Biochemist: The target is a JAB domain-containing protein from Candidatus Altarchaeota, and the binder is an antibody Fv.

Target: MRIKRNVLEFILGVSRKTYPKEFIGLLRGGPEIIEEVLLIPGSLFGENFATIRLDTKPIDPSIIGSVHSHPGNSLTPSKADLRFFNKTGFIHLILKYPYKDIKDVAAYDNMGNRLELIVEE

Starting design: VH: EVQLVQSGAEVKKPGASVKVSCKASGYTSKYIYMHWVRQAPGQGLEWIGGINPVLRTPFYRRKFQGRVTMTADTSTSTVYMELSSLRSEDTAVYYCARVYRGFNGFDYWGQGTLVTVSS VL: DVQVTQSPSSLSASVGDRVTITCRSSESLEDDFGDNALSWYLHKPGKAPQLLIYEASNRYSGVPDRFSGSGSGTDFTLTISSLQPEDFATYYCQQSFVRDFTFGQGTKVEIK

Predicted complex (target, then binder):
């Protein structure tokens, strides 16, 4: 899976800015590349997801997955993360403190299998 | 307009392997996991595993780990399930099934492939 | 693993009857969004299964209004409000909260 440089720098920056709170977003792109990130309303401040339905209806087929930050140093998805992955697409990013570079980012499929992530300049 | 077409019935001896294909038409593969479910005679439905054809990352039910291999060919929109070390209890109808958006159940199913394991 | 158990295993009913099938999960299927990862299927011999209900209560496209799903957490119900001759089938619930996904043992509905 590839990620555009500007998207990578954006999610690292947002994660640093929201620390110690988790940020959550949706990924837009194609089957092999992450091109954009969309912020979910209220996600920057740990808002309850029950009011933000990640819709099972066909709203935006360009949404391919999700991204969120962990306030600690773990990139491991929880059971709750895996359920969230199932609702949002097929490619998922987790970031960990200190959100410095790509070493603080992991990519996963819906089942928690780690994927290779390559920066596209 | 999604259709899933599976390969034909197979008869195998114990210890052999079987490879079942599932060809999809009328959809893109970028958002769709393909799953495999079987039903043995007189039994209920049993989930085997699945694969994303684009990422080619399979995931297997723990019971089948080590005996099942799932692969994909995106150029032909086809996924494959291979089950090895066959036993008589592996006799079943094998279905491929598509996940409804966001993993909300299986909305399209192949016609089924009967695999018979007999000595 | 999360197990789901259906009740009854079989039933007989007349056309026009209200039919109720229950599914009980060994663990809650409710996620942080308040959605429940439970689906219902209809399966007839010689045919592929058909999705009826997803996320406990949502009718899949093209499914008749007589089918409804309800429940949350560990207890779920499929209701057929007025049984029709074509509703003779085996019904399965399925949890998809996380892998390994599991099906109930099935409920056979026979029409007299």
């Amino acid at each position: 899976m590839r990620i555009k440089r500007n998207v990578l720098e954006f999610i690292l920056g947002v994660s640093r800015k929201t620390y110690p709170k988790e940020f959550i977003g949706l990924l837009r792109g194609g089957p092999e590349i992450i091109e954009e990130v969309l912020l979910i309303p209220g996600s920057l401040f740990g808002e309850n997801f029950a009011t933000i339905r990640l819709d099972t209806k066909p709203i935006d087929p360009s949404i391919i997955g999700s991204v969120h930050s962990h306030p600690g140093n773990s990139l491991t998805p929880s059971k709750a993360d895996l359920r969230f992955f199932n609702k949002t697409g097929f490619i998922h990013l987790i970031l960990k403190y200190p959100y410095k570079d790509i070493k603080d980012v992991a990519a996963y499929d819906n089942m928690g299998n780690r994927l290779e992530l390559i920066v596209e300049e | 307009e999604v259709q899933l077409v599976q390969s034909g019935a197979e008869v195998k001896k114990p210890g052999a392997s079987v490879k079942v294909s599932c060809k999809a038409s009328g959809y893109t593969s970028k958002y769709i996991y393909m799953h495999w479910v079987r039903q043995a005679p007189g039994q209920g439905l049993e989930w085997i595993g699945g694969i994303n054809p684009v990422l080619r990352t399979p995931f297997y039910r723990r019971k089948f780990q080590g005996r099942v291999t799932m692969t994909a060919d995106t150029s032909t929109s086809t996924v494959y399930m291979e089950l090895s070390s066959l036993r008589s209890e592996d006799t079943a109808v094998y279905y491929c099934a598509r996940v409804y958006r966001g993993f909300n159940g299986f909305d399209y199913w192949g016609q089924g492939t009967l695999v018979t394991v007999s000595s | 693993d999360v197990q789901v158990t259906q009740s009854p295993s079989s039933l007989s009913a007349s056309v026009g009857d209200r039919v109720t099938i229950t599914c009980r999960s060994s663990e809650s299927l409710e996620d942080d969004f308040g959605d429940n990862a439970l689906s219902w299927y209809l399966h007839k011999p010689g045919k592929a299964p058909q999705l009826l209900i997803y996320e406990a209560s949502n009718r899949y496209s093209g499914v008749p209004d007589r089918f409804s799903g309800s429940g949350s957490g560990t207890d779920f119900t499929l209701t057929i409000s007025s049984l029709q001759p074509e509703d003779f089938a085996t019904y399965y619930c399925q949890q998809s909260f996380v892998r390994d996904f599991t099906f109930g043992q099935g409920t056979k509905v026979e029409i007299k």

Where is the site?

Structural biologist: The starting light chain meets a target helix carrying R83, F84 and K87, while the heavy chain covers target loops around P31, F90, N110 and M111. Numbering is sequential along each chain. Every structure and change in binding here is predicted, and none is measured.

Biochemist: What does light-chain D31->Q do in the first round?

Structural biologist: Predicted affinity decreases. The aspartate forms salt bridges with the target's R83 and K87, which neutral glutamine cannot do. Lost charge pairing is a likely cause, though the variant cannot be placed reliably.

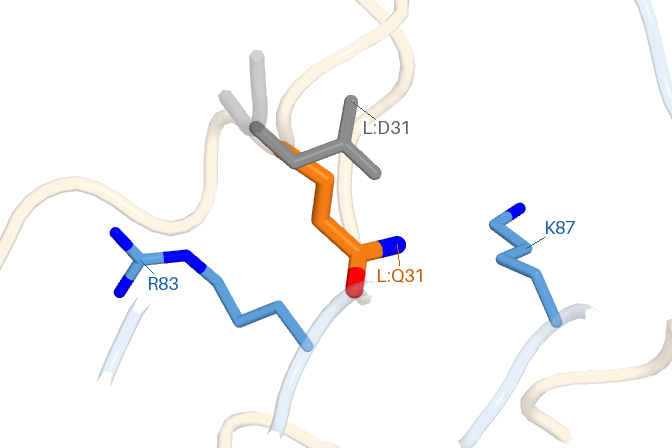
Light-chain D31->Q beside target R83 and K87, with the old side chain gray, the new one orange and target residues blue. Each close-up shows one of several predicted models, with close polar atoms joined by dashes; only those that persist from model to model count as bonds in the text.

Biochemist: And heavy-chain Y33->L with G102->I?

Structural biologist: The pair ranks lower than the start. Y33 rests against target F90 and N110 and hydrogen-bonds to the N110 backbone, a bond leucine's side chain cannot make. G102 grazes target N86 and K87, where isoleucine may be too bulky. The new pose is uncertain, and either substitution could be responsible.

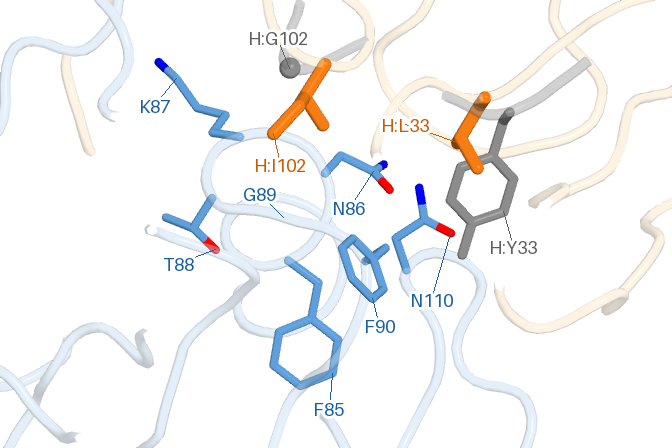
Heavy-chain Y33->L and G102->I near target N86, K87, F90 and N110.

Biochemist: What about light-chain Y54->L, in the framework?

Structural biologist: Predicted affinity is much higher, making this the best design so far. Neither residue touches the target consistently, so the effect appears indirect. The antibody shifts, and heavy-chain N52 gains hydrogen bonds to target N110 and the F90 backbone, while heavy-chain Y31 and Y33 give up some packing.

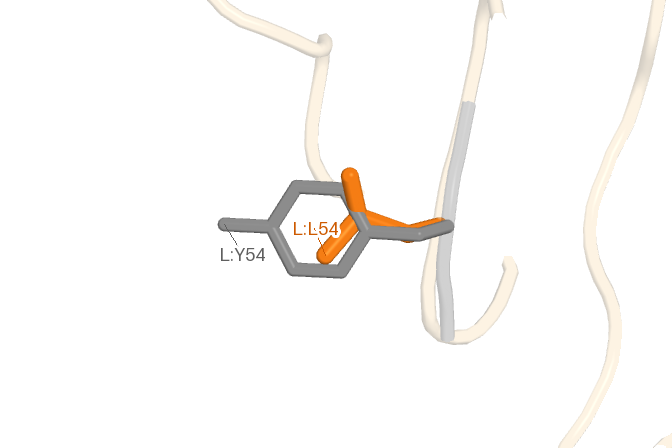
Light-chain Y54->L, with the old binder overlaid on the new pose and no target residue close enough to draw.

Biochemist: Keeping that leucine, what follows from light-chain A37->G?

Structural biologist: The modelled interface deteriorates. This CDR-L1 alanine lies against target R83, and glycine, lacking the methyl group, loses that contact. The backbone hydrogen bond from heavy-chain F103 to R83 also goes, so alanine may help seat the arginine in this pose.

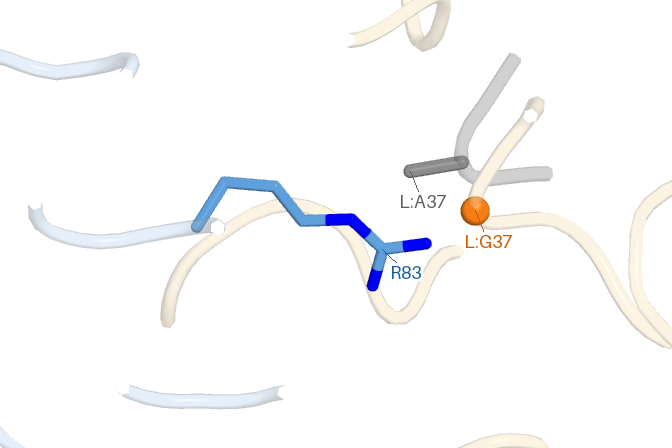
Light-chain A37->G beside target R83.

Biochemist: Suppose light-chain A37->G comes with L54->Y?

Structural biologist: That ranks far lower than the best design so far. Glycine only brushes target R83, tyrosine finds no lasting partner, and a shift in pose removes heavy-chain N52's bonds to target F90 and N110. Since glycine alone costs less, tyrosine seems to add to the penalty here.

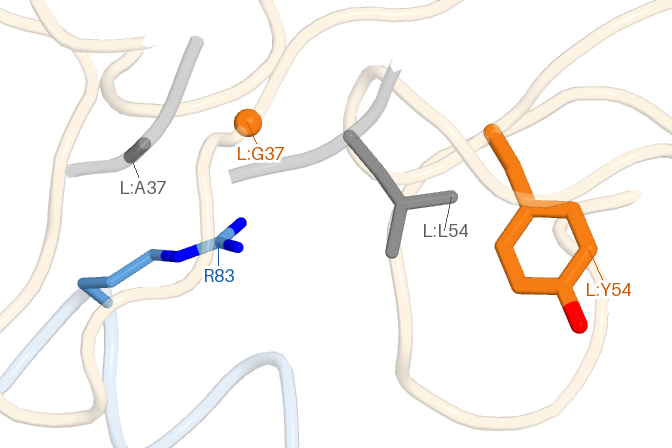
Light-chain A37->G and L54->Y with target R83.

Biochemist: How do light-chain F33->W and F97->E fare?

Structural biologist: Predicted affinity decreases sharply. In CDR-L1, tryptophan keeps target F84 but trades K87 for F49 and A50. In CDR-L3, glutamate replaces packing against target K79 and R83 with a salt bridge to R83. The antibody moves and loses backbone hydrogen bonds to R83, which the new contacts apparently cannot offset.

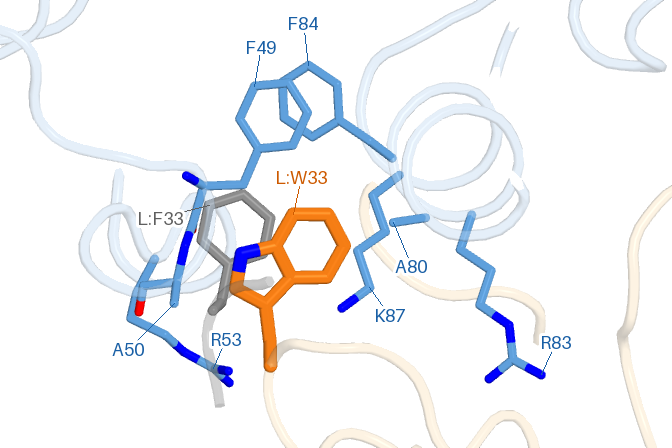
Light-chain F33->W among target F49, A50, F84 and K87.

Biochemist: What happens with heavy-chain S29->H and Y31->I, in CDR-H1?

Structural biologist: The modelled interface deteriorates greatly. Histidine reaches target P61 where serine has no stable contact, and isoleucine settles against target F90 in place of tyrosine's glancing contacts. But the pose changes, and heavy-chain N52 loses its hold on target F90 and N110, perhaps outweighing that added packing.

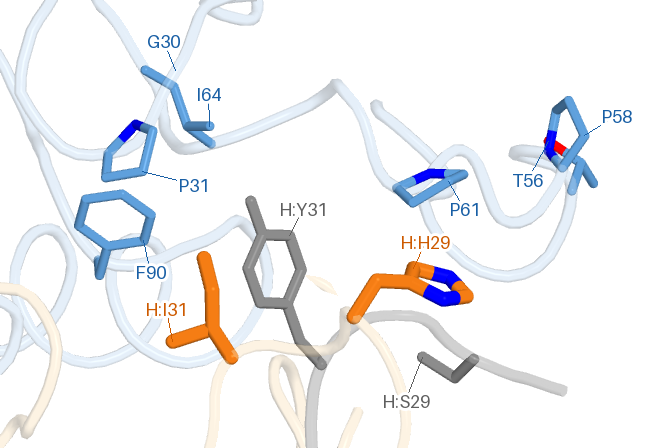
Heavy-chain S29->H and Y31->I near target P31, P61, I64 and F90.

Biochemist: And heavy-chain R98->H by itself?

Structural biologist: It ranks much lower. Neither side chain engages the target steadily, yet heavy-chain N52 loses its bond to target N110, and heavy-chain V54 and L55 leave target I91. Arginine at the base of CDR-H3 may support the shape of the binding loops.

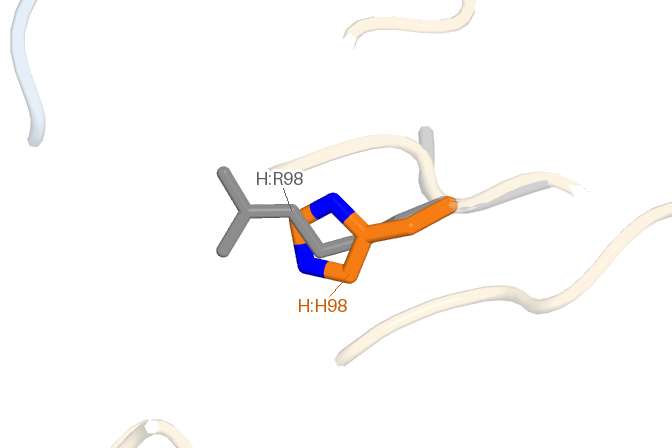
Heavy-chain R98->H, with the old binder superposed on the new pose and no target residue within drawing range.

Biochemist: What comes of heavy-chain V99->S with light-chain S96->N?

Structural biologist: Predicted affinity increases, and both join light-chain L54 in the best design so far. Position 99 makes no persistent target contact either way, and position 96 keeps its backbone hydrogen bond to target R83, so local contacts do not explain the gain. The pose shifts: heavy-chain K30 gains a salt bridge to target E32 and contacts with P31 and F90, while heavy-chain Y33 and N52 lose some of theirs.

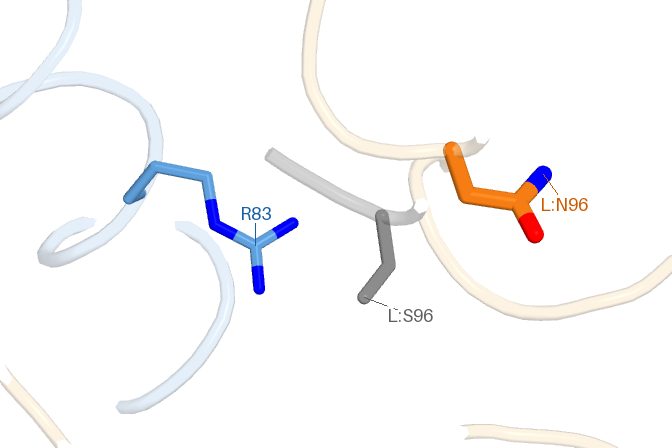
Light-chain S96->N beside target R83.

Biochemist: From there, what about heavy-chain R101->A and light-chain E55->V?

Structural biologist: Predicted affinity is far lower. The CDR-H3 arginine lies along target L54, D55 and N86 and hydrogen-bonds to the backbones of L54, N86 and K87. Alanine retains only the bond from its own backbone to target N110. Light-chain position 55 has no regular partner before or after, so the arginine is the likelier cause, though it is not isolated.

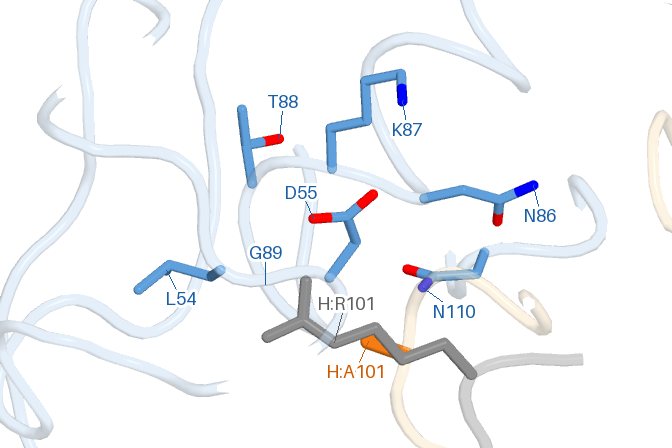
Heavy-chain R101->A among target L54, D55, N86, K87 and N110.

Biochemist: How does light-chain A37->G do alongside N58->Q?

Structural biologist: It ranks about the same, and neither is kept. Alanine now only skims target R83, as does glycine, so there seems little packing to lose. Position 58 in CDR-L2 holds no steady contact with either amide.

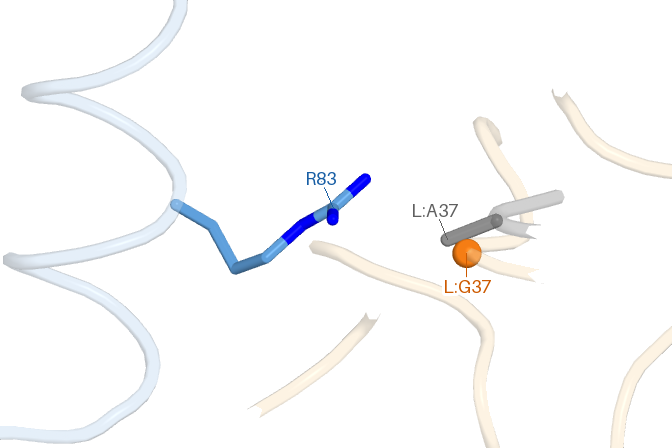
Light-chain A37->G next to target R83.

Biochemist: And light-chain A37->G with L54->Y on this background?

Structural biologist: The modelled interface improves, and both are carried forward. Position 37 still grazes target R83, but tyrosine, unlike leucine, packs against target R53 and L54 and hydrogen-bonds to the latter's backbone. Heavy-chain Y100 gains target I52 and L54, although heavy-chain R101 loses some contacts. The same pair ranks far lower without heavy-chain S99 and light-chain N96, which suggests their shifted pose brings this target loop within the tyrosine's reach.

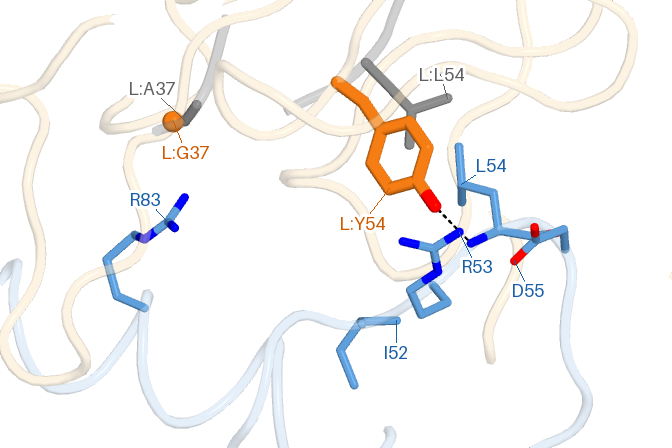
Light-chain L54->Y and A37->G with target I52, R53, L54 and R83.

Biochemist: What do heavy-chain P58->A and R101->G do?

Structural biologist: Predicted affinity is lower than for the best design so far. In CDR-H2, the backbone hydrogen bond to target N113 fades to a light touch. Glycine keeps the backbone bond to target N110 but loses arginine's contacts with I52, N86 and K87. This again suggests a long hydrogen-bond donor suits position 101, though losing proline's rigidity may also matter.

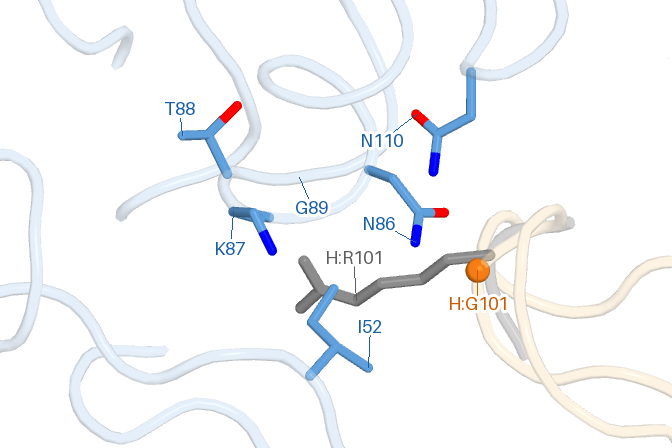
Heavy-chain R101->G near target I52, N86, K87 and N110.

Biochemist: How about a round with light-chain E55->Q and N58->T?

Structural biologist: Predicted affinity is essentially unchanged, so neither is adopted. Glutamine still leans on target T51 but gives up the salt bridge to R83, and threonine loses asparagine's hydrogen bond to target R53. These polar contacts may add little, or new packing between heavy-chain L55 and target L115 may compensate.

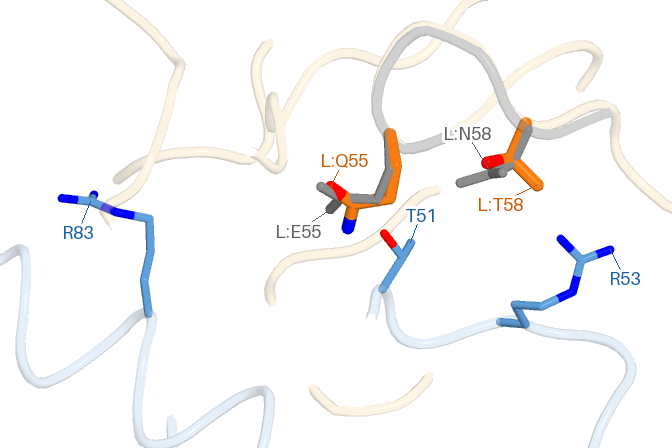
Light-chain E55->Q and N58->T beside target T51, R53 and R83.

Biochemist: And heavy-chain Y100->R with light-chain F97->L?

Structural biologist: The variant ranks far lower. Tyrosine covers target I52 and L54, a hydrophobic patch that probably suits a charged arginine poorly, and that contact disappears. Leucine still meets target R83, as phenylalanine does. The antibody also shifts, breaking heavy-chain K30's bonds to target P31 and E32.

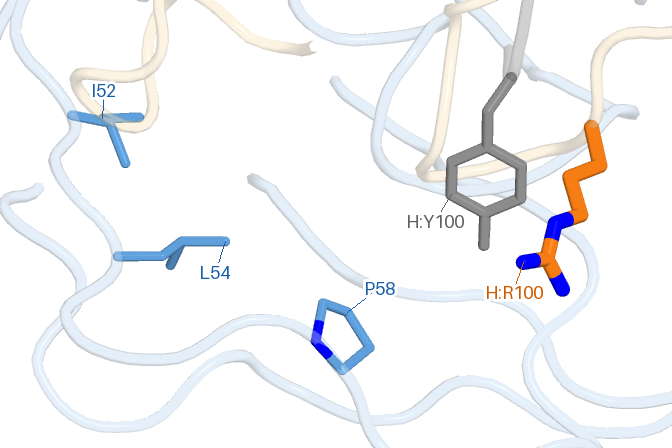
Heavy-chain Y100->R near target I52, L54 and P58.

Biochemist: What if light-chain F97->L accompanies heavy-chain Y33->N?

Structural biologist: Predicted affinity decreases steeply. Y33 packs against target N110 and M111 and bonds to the N110 backbone, while F97 lies against target R83. Losing the rings plausibly matters, but the new pose is too uncertain to read, and neither substitution is tested alone.

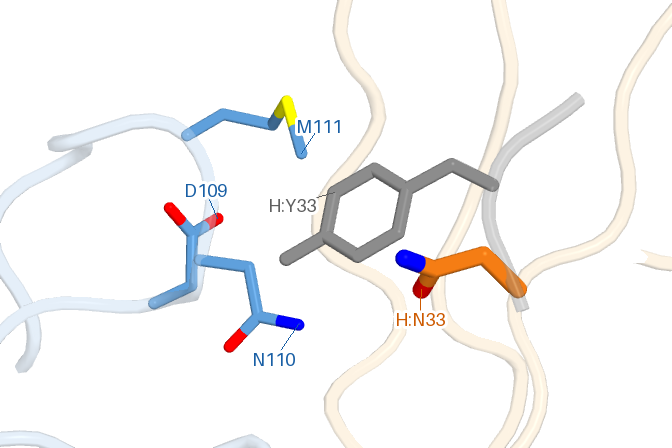
Heavy-chain Y33->N beside target D109, N110 and M111.

Biochemist: Which design ranks highest overall?

Structural biologist: The one carrying heavy-chain V99->S and light-chain A37->G and S96->N, with light-chain Y54 restored. Its predicted affinity is far higher than the start's, and its interface is modelled with confidence.

Final design: VH: EVQLVQSGAEVKKPGASVKVSCKASGYTSKYIYMHWVRQAPGQGLEWIGGINPVLRTPFYRRKFQGRVTMTADTSTSTVYMELSSLRSEDTAVYYCARSYRGFNGFDYWGQGTLVTVSS VL: DVQVTQSPSSLSASVGDRVTITCRSSESLEDDFGDNGLSWYLHKPGKAPQLLIYEASNRYSGVPDRFSGSGSGTDFTLTISSLQPEDFATYYCQQNFVRDFTFGQGTKVEIK

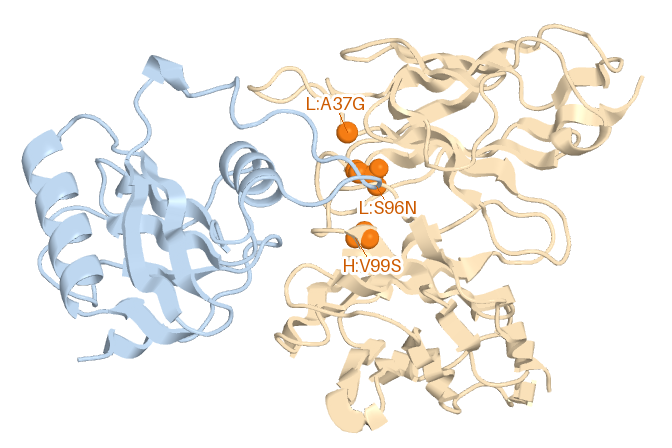
The whole final complex, with the target pale blue, the binder pale orange and side chains that differ from the start as orange spheres.

Biochemist: So what does this target want from a binder?

Structural biologist: The predictions favor acidic and aromatic side chains at its basic helix: light-chain D31 pairing with target R83 and K87, flanked by light-chain F33 and F97. They favor a long donor, heavy-chain R101, for the target backbone at N86 and K87, and a positive charge, heavy-chain K30, beside target E32.

On the target's loops they favor tyrosines: heavy-chain Y33 at N110 and M111, heavy-chain Y100 at I52 and L54, and light-chain Y54 at R53 and L54 when the pose allows it, as it does with heavy-chain S99 and light-chain N96. Light-chain positions 55 and 58 tolerate the polar replacements tried.

The predictions argue against neutralizing light-chain D31 or replacing heavy-chain R98 with histidine. Paired substitutions also caution against shrinking heavy-chain Y33 or R101, putting a charge on the hydrophobic patch, or adding local contacts at the expense of the wider fit.